Reshaping a nanobody's loops against a bacterial phosphatase

The starting design was a 113-residue nanobody, modelled with all three of its binding loops against a TIGR01244 family phosphatase from Rhodobacterales. Every structure and binding effect described here was computed rather than measured.

Target sequence: MPMQVHKVTEKFTISGQISASDVPLIKASGFKTIMCNRPDGEEFGQPTAAIIKKAAEDHEMKFFYLPLGRSAITNELLEGFRDVVNGDHGSVFAYCRSGSRCGMLWNASQN

Starting nanobody: EVQLVESGGGVVQPGGSLRLSCVASRISISFLETAWYRQTPGNQRDWLATIDIFGKRNYADSVKGRFTVSRDNAKNTVYLQMNSLRPEDTALYYCRDDFWGYWGQGTLVTVSS

A model of the two together, with the target as the first chain:
């Protein structure tokens, strides 16, 4: 079953939580970069960013860890987000628990 | 800041229908996982329905088949269509953004003869 995604732009797509086994499909779909917007440790059994990072790098993808917890979006987080989505990183696949935080960061980045 | 504002409450006879609206500002509703809750005096708020960013809808058993949640991205609005209303549906109805968990003031629905 294909994972559910929300295509925001031609180069930016968001999703809920992924597993390491999803990474080959993400690569095959043409993405060059995975960005994690979910802090480690939010729920029992959650794959760590490190596990997803390893899988991404094993498939020659870039990985960025830019977590948004329950705190306000800081300027530092927002600038890091902009660097990833506007930089030379190809098509970006972002995930959090539900995809909503990825969308909120995108919205804030467009101010 | 992100805000959600409920409207559409009113007085209706048993068996009637109402549609509630939840209008978002300062963010596209398409990025929100939006939920409806209701509260009667002296009780905790009860979850009723959720629509996620992919459009998947989930309902509490108590309203399944009578209530429908939907989203109109052009109007930046989530709706709760309530059909076959009963006196026990009388409550203050809230929409909520599941990420930050902010509540609006609510909109009152009264079902009485």
């Amino acid at each position: 079953m294909p994972m559910q995604v929300h295509k925001v732009t031609e180069k930016f797509t968001i999703s809920g939580q992924i597993s390491a086994s999803d990474v080959p499909l993400i690569k095959a779909s043409g993405f060059k970069t995975i960005m994690c917007n979910r802090p480690d440790g939010e729920e029992f059994g959650q794959p760590t960013a490190a596990i997803i990072k390893k899988a991404a790098e094993d498939h020659e993808m870039k990985f960025f860890y830019l977590p948004l917890g329950r705190s306000a979006i800081t300027n530092e987080l927002l600038e890091g987000f902009r660097d990833v989505v506007n930089g030379d990183h190809g098509s970006v696949f972002a995930y959090c628990r539900s995809g909503s935080r990825c969308g909120m960061l995108w919205n804030a980045s467009q101010n | 800041e992100v805000q959600l504002v409920e409207s559409g409450g009113g007085v209706v006879q048993p068996g009637g229908s109402l549609r509630l609206s939840c209008v978002a500002s300062r963010i596209s509703i398409s990025f929100l996982e939006t939920a409806w809750y209701r509260q009667t005096p002296g009780n905790q708020r009860d979850w009723l329905a959720t629509i996620d960013i992919f459009g998947k809808r989930n309902y509490a058993d108590s309203v399944k088949g009578r209530f429908t949640v939907s989203r109109d991205n052009a109007k930046n609005t989530v709706y709760l269509q309530m059909n076959s209303l009963r006196p026990e549906d009388t409550a203050l109805y809230y929409c909520r953004d599941d990420f930050w968990g902010y509540w609006g003031q609510g909109t009152l629905v009264t079902v009485s003869s």

Numbering runs sequentially along each chain, with no antibody scheme. In the nanobody's CDR1 loop, F31 sat between the target's strands and a helix, R26 and I27 met that helix, and E33 formed a salt bridge with target R97. In CDR2, I53 and F54 lay against the strands and nearby loops. In CDR3, F99 and W100 rested on the helix around target M104. Each new design was built on the best so far, called the parent.

The first design combined F31→I and F54→L. F31 had nestled among target H6, V8, I14, G103, W106 and N107, with a backbone hydrogen bond to S100, while F54 had covered target Q4, V5 and S15. In the model, the pair appeared to leave the nanobody far worse at binding, and no reliable pose emerged. Both replacements were hydrophobic, so the loss probably came from size or shape.

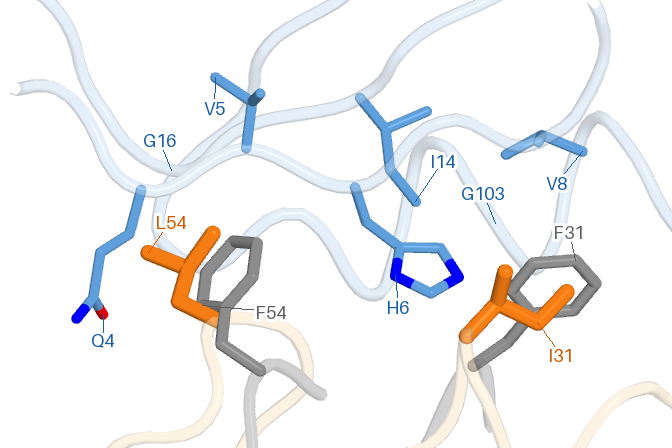
F31→I and F54→L near target Q4, V5, H6, V8 and I14, with old side chains in gray, new ones in orange and target residues in blue. Dashes in these pictures mark polar contacts in a single prediction; the text counts only contacts that most of the models share.

Next, F31→N altered the same ring between strands and helix, and W100→Y replaced a contact with target M104. The prediction: binding deteriorated sharply versus the parent. The nanobody could not be placed with confidence. Small, polar asparagine seemed a poor match for target V8 and I14, though the tyrosine may also have contributed.

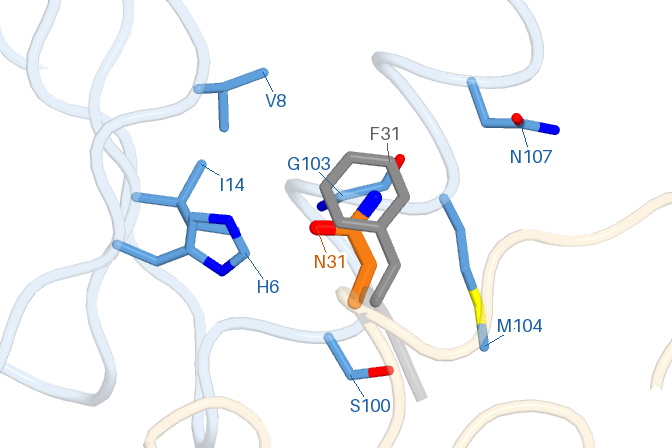
F31→N, laid onto the parent's pose, among target H6, V8, I14 and N107.

F31→L changed only the ring lying between target I14 and W106. It made for a much worse predicted binder, with no dependable pose. Since even leucine could not stand in, this site likely called for the broad, flat face of an aromatic ring.

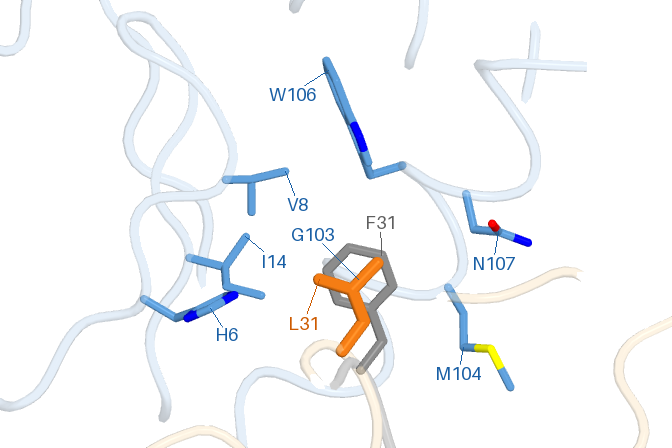
F31→L among target H6, V8, I14, W106 and N107.

D98→E lengthened an acidic CDR3 residue that had no lasting contact with the target. The variant's predicted engagement remained about steady, and the parent was kept. Glutamate preserved the charge and found no partner either, which probably explained the indifference.

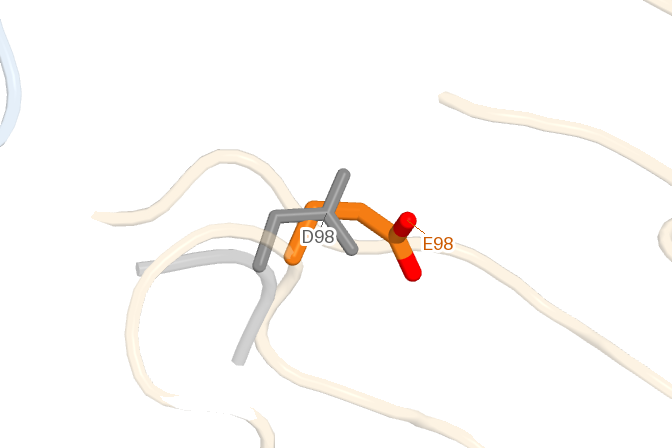
D98→E, with no target residue near enough to be drawn.

S28→P replaced a CDR1 serine that only grazed target N107. In the model, it appeared to leave the nanobody better at binding, and this design became the parent. Proline grazed N107 just as lightly, so its contacts did not explain the gain. Its ring restricts the backbone and may have steadied the loop carrying F31.

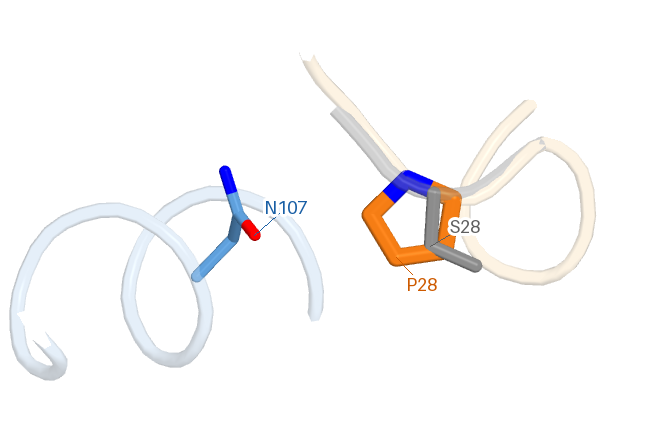
S28→P beside target N107.

S30→R, E33→D and I53→L came together. S30 had brushed target H6, E33 had paired with target R97, and I53 had leaned on target I14, G99 and S100. The computed result: binding deteriorated relative to the parent. R30 now pressed on target H6, and L53 exchanged target S100 for H6, while D33 lost the salt bridge and merely skimmed target S98. Aspartate's shorter reach was a plausible cause, but the changes could not be separated.

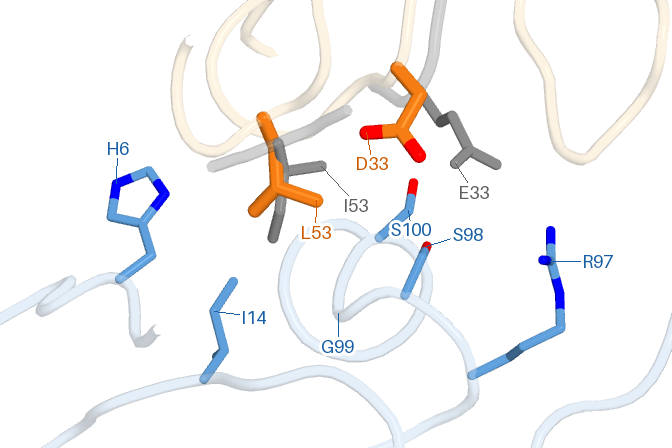
I53→L and E33→D near target H6, I14, R97 and S98.

W100→Q replaced a tryptophan that, in this parent, lay across target L68, R70 and M104. It made for a worse predicted binder. Glutamine held no stable contact, suggesting that the large ring had supplied useful nonpolar surface that a slim, polar side chain could not.

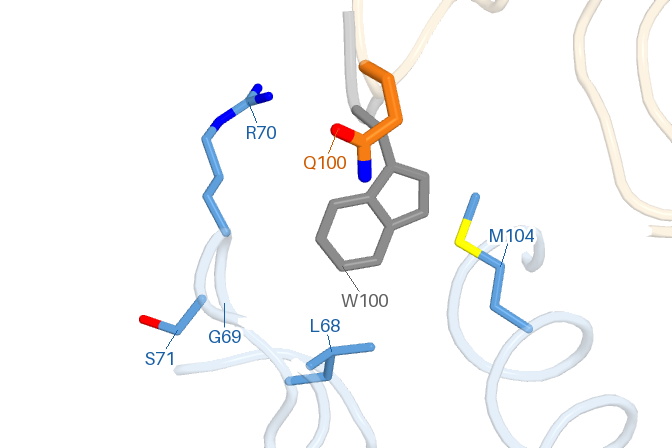
W100→Q near target L68, R70 and M104.

I53→D and F54→L changed neighbors in CDR2, one resting on target I14, G99 and S100, the other on target Q4, V5, H6 and S15. The variant's predicted engagement faded severely, and its placement was uncertain. Burying a charge beside target I14 would likely be costly, and losing the ring at 54 may have added to that.

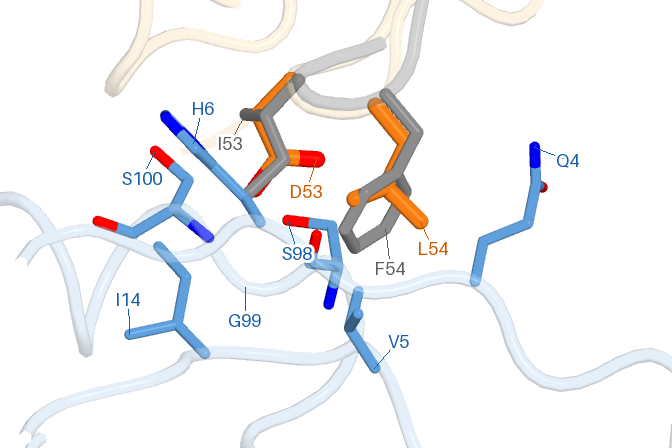
I53→D and F54→L, laid onto the parent's pose, near target Q4, V5, H6 and I14.

P28→K, F31→L and F99→L replaced the proline by target N107, the ring between strands and helix, and a CDR3 residue that touched target R70 and R101 and shared a backbone hydrogen bond with R70. In the model, they appeared to leave the nanobody far worse at binding, without a trustworthy pose. F31→L alone had caused a large drop earlier, so little could be inferred about its companions.

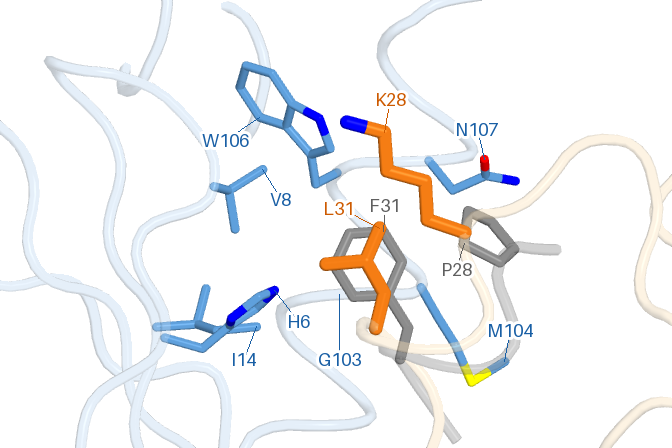
F31→L and P28→K near target H6, I14, W106 and N107.

I53→V trimmed one carbon from the side chain against target I14, G99 and S100. The prediction: binding held roughly steady, and the parent stayed. Valine met target H6 and S100, and F54 spread onto target G16 and S98, while R26 and I27 let go of target N107. These gains and losses may have cancelled.

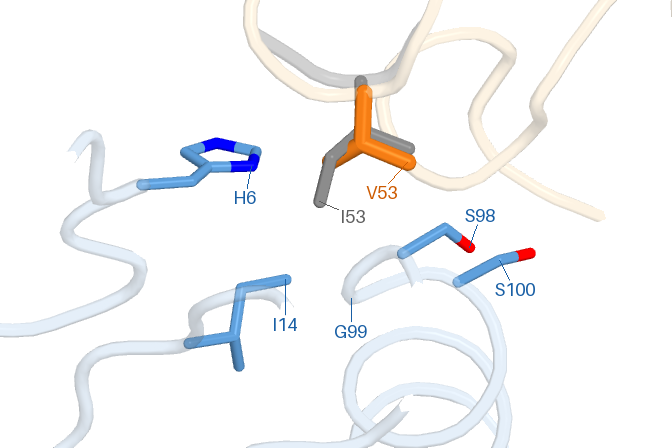
I53→V near target H6, I14, G99 and S100.

I27→W enlarged a residue lying on target M104 and N107, while F99→L shrank the one against target R70 and R101. Together they made for a far worse predicted binder. W27 kept the same partners, but L99 settled on target S100, R101 and M104, giving up R70 and its hydrogen bond. R26 also lost its bond to target N107. Crowding at 27, the missing ring at 99, or both could have been responsible.

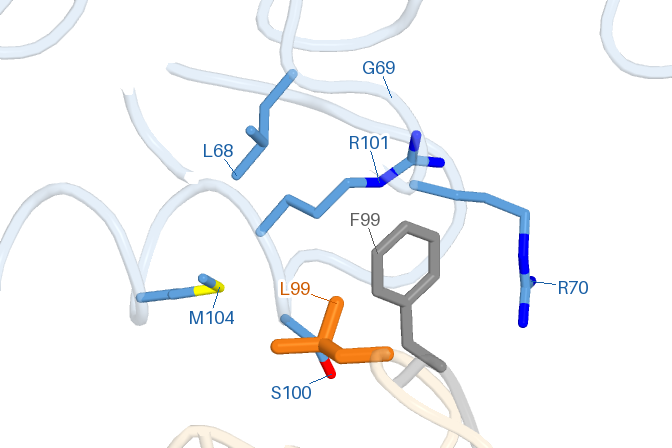
F99→L near target R70, S100, R101 and M104.

L32→W put a bulky ring where leucine had lightly touched target S100 and M104. The variant's predicted engagement fell steeply. Tryptophan did settle against target M104, but I27 lost its contact there and R26 lost its hydrogen bond to target N107. The added bulk probably displaced the rest of CDR1.

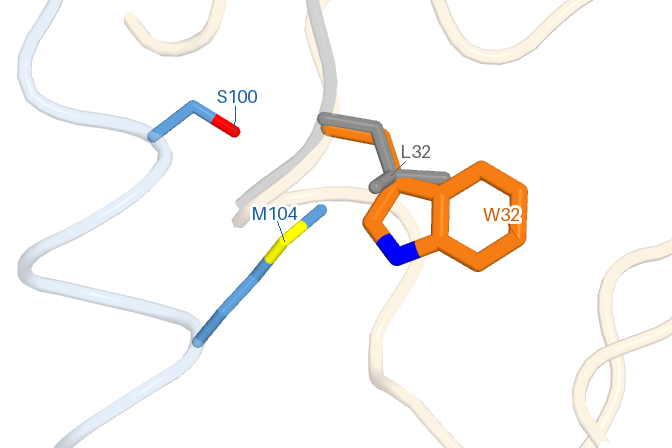
L32→W beside target S100 and M104.

D97→Y replaced a CDR3 aspartate that scarcely reached target M104. In the model, it appeared to leave the nanobody no better or worse at binding, and it was not kept. Tyrosine rested on M104, binder E33 gained a backbone hydrogen bond to target S100, and binder D98 formed a salt bridge with target R97. However, F99 lost its hold on target R70, perhaps offsetting those additions.

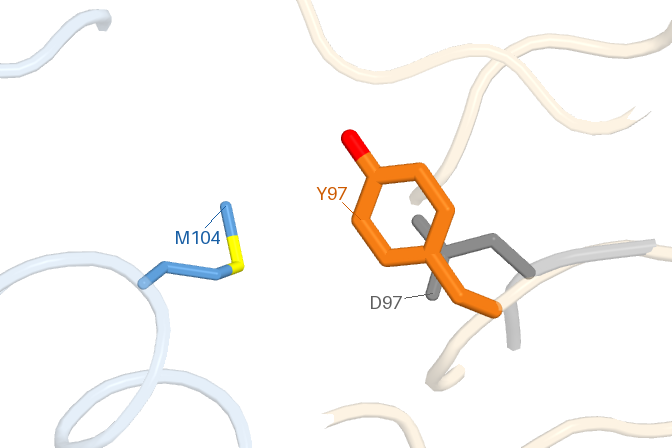
D97→Y beside target M104.

S30→E and I53→V changed the serine brushing target H6 and the isoleucine on target I14, G99 and S100. The computed result: binding improved over the parent, and both changes were carried forward. E30 hydrogen-bonded to target H6, V53 met target H6 and S100, and F54 again extended to target G16 and S98. P28 took over from R26 and I27 at target N107. Because I53→V alone had been neutral, the gain likely came from glutamate reaching the histidine, possibly with valine's help.

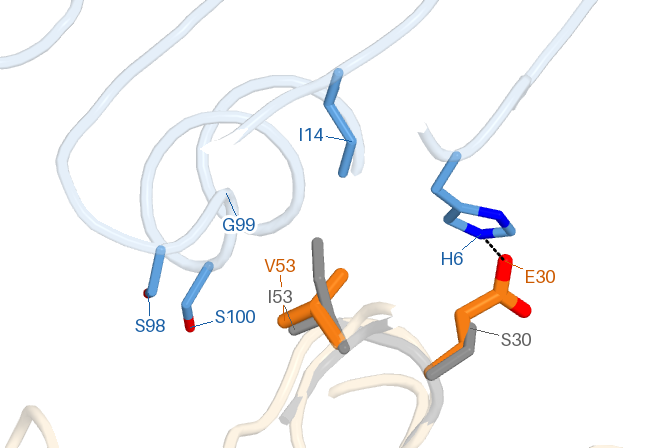
I53→V and S30→E near target H6, I14 and S100.

F54→A removed the ring now spanning target Q4, V5, H6, S15, G16 and S98. It made for a worse predicted binder. Alanine retained only Q4 and V5, and although V53 picked up target I14 and G99, that apparently could not replace the ring's broad coverage.

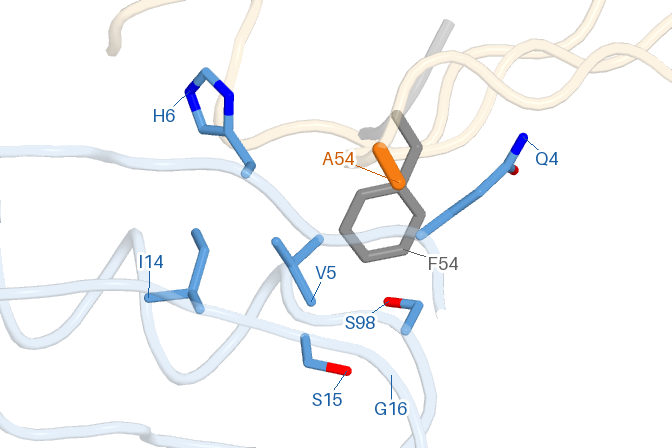
F54→A near target Q4, V5, H6, S15, G16 and S98.

K56→S, D98→E and G101→R all altered residues without a persistent target contact. The variant's predicted engagement strengthened, and it became the parent. S56 hydrogen-bonded to target Q4, and V53 gained target I14. E98 still had no partner, while the binder's new R101 sat near the like charges of target R70 and R97. The serine's bond offered the simplest explanation, but no design tested it alone.

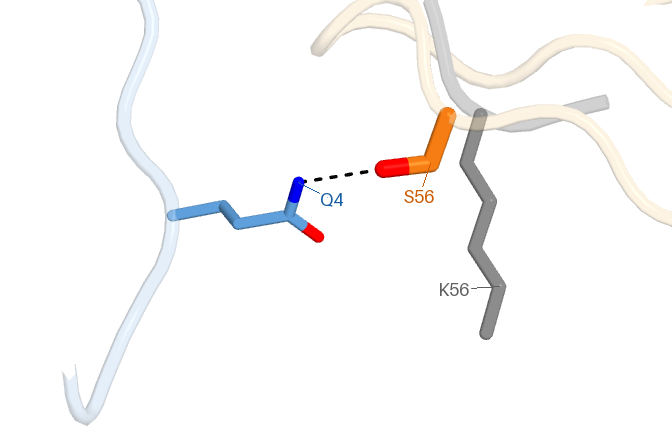
K56→S beside target Q4.

L32→F, E33→D and F99→P replaced the leucine skimming target S100 and M104, the glutamate paired with target R97, and the ring against target R70, R101 and M104. In the model, they appeared to leave the nanobody far worse at binding. F32 leaned on target M104, but D33 lost the salt bridge, P99 only grazed target S100, and both F31 and V53 slipped off target I14. Several of these losses probably added up.

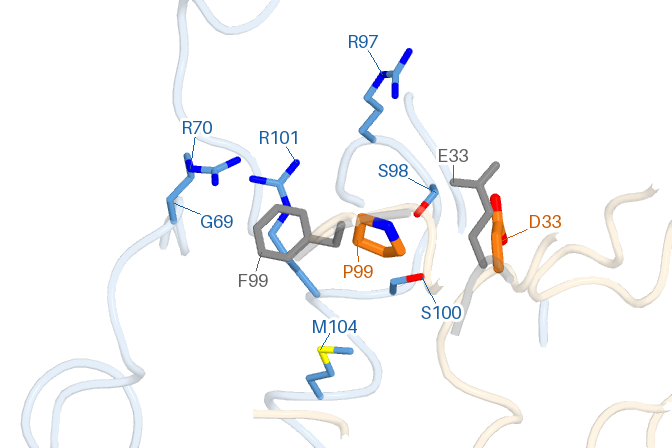
F99→P and E33→D near target R70, R97, S100, R101 and M104.

The best design overall carried S28→P, S30→E, I53→V, K56→S, D98→E and G101→R. It was predicted to bind far better than the start, with a confidently modelled interface.

Final nanobody: EVQLVESGGGVVQPGGSLRLSCVASRIPIEFLETAWYRQTPGNQRDWLATIDVFGSRNYADSVKGRFTVSRDNAKNTVYLQMNSLRPEDTALYYCRDEFWRYWGQGTLVTVSS

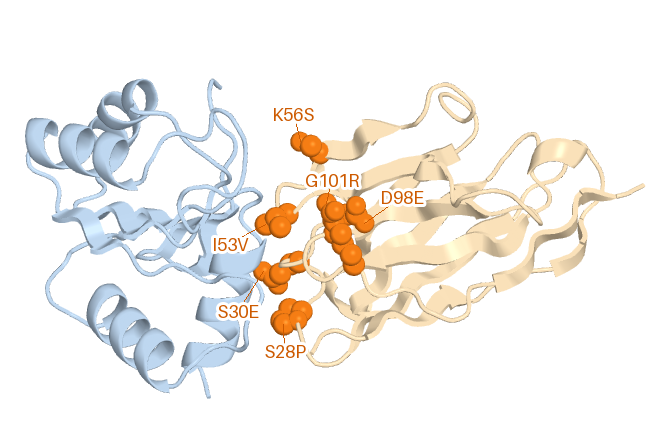
The final complex, with the target in pale blue, the nanobody in pale orange and side chains that differ from the start as orange spheres.

Against this target, the predictions favored an interface built on aromatic rings: binder F31 between the strands and helix, F54 over target Q4 to H6, and W100 near target R70. Replacing any one of them alone weakened predicted binding. They also appeared to favor phenylalanine at binder position 99 and a glutamate at 33 long enough to reach target R97, although that evidence came only from combined changes.

Around that core, the favored binder had proline at 28, a branched hydrophobic residue such as valine at 53, and hydrogen-bonding side chains at 30 and 56 for target H6 and Q4. The predictions argued against shrinking the rings, adding bulk at 32 and, less certainly, enlarging 27 or placing a charge at 53. Extra packing on target M104 brought no predicted benefit when it came at the expense of existing contacts.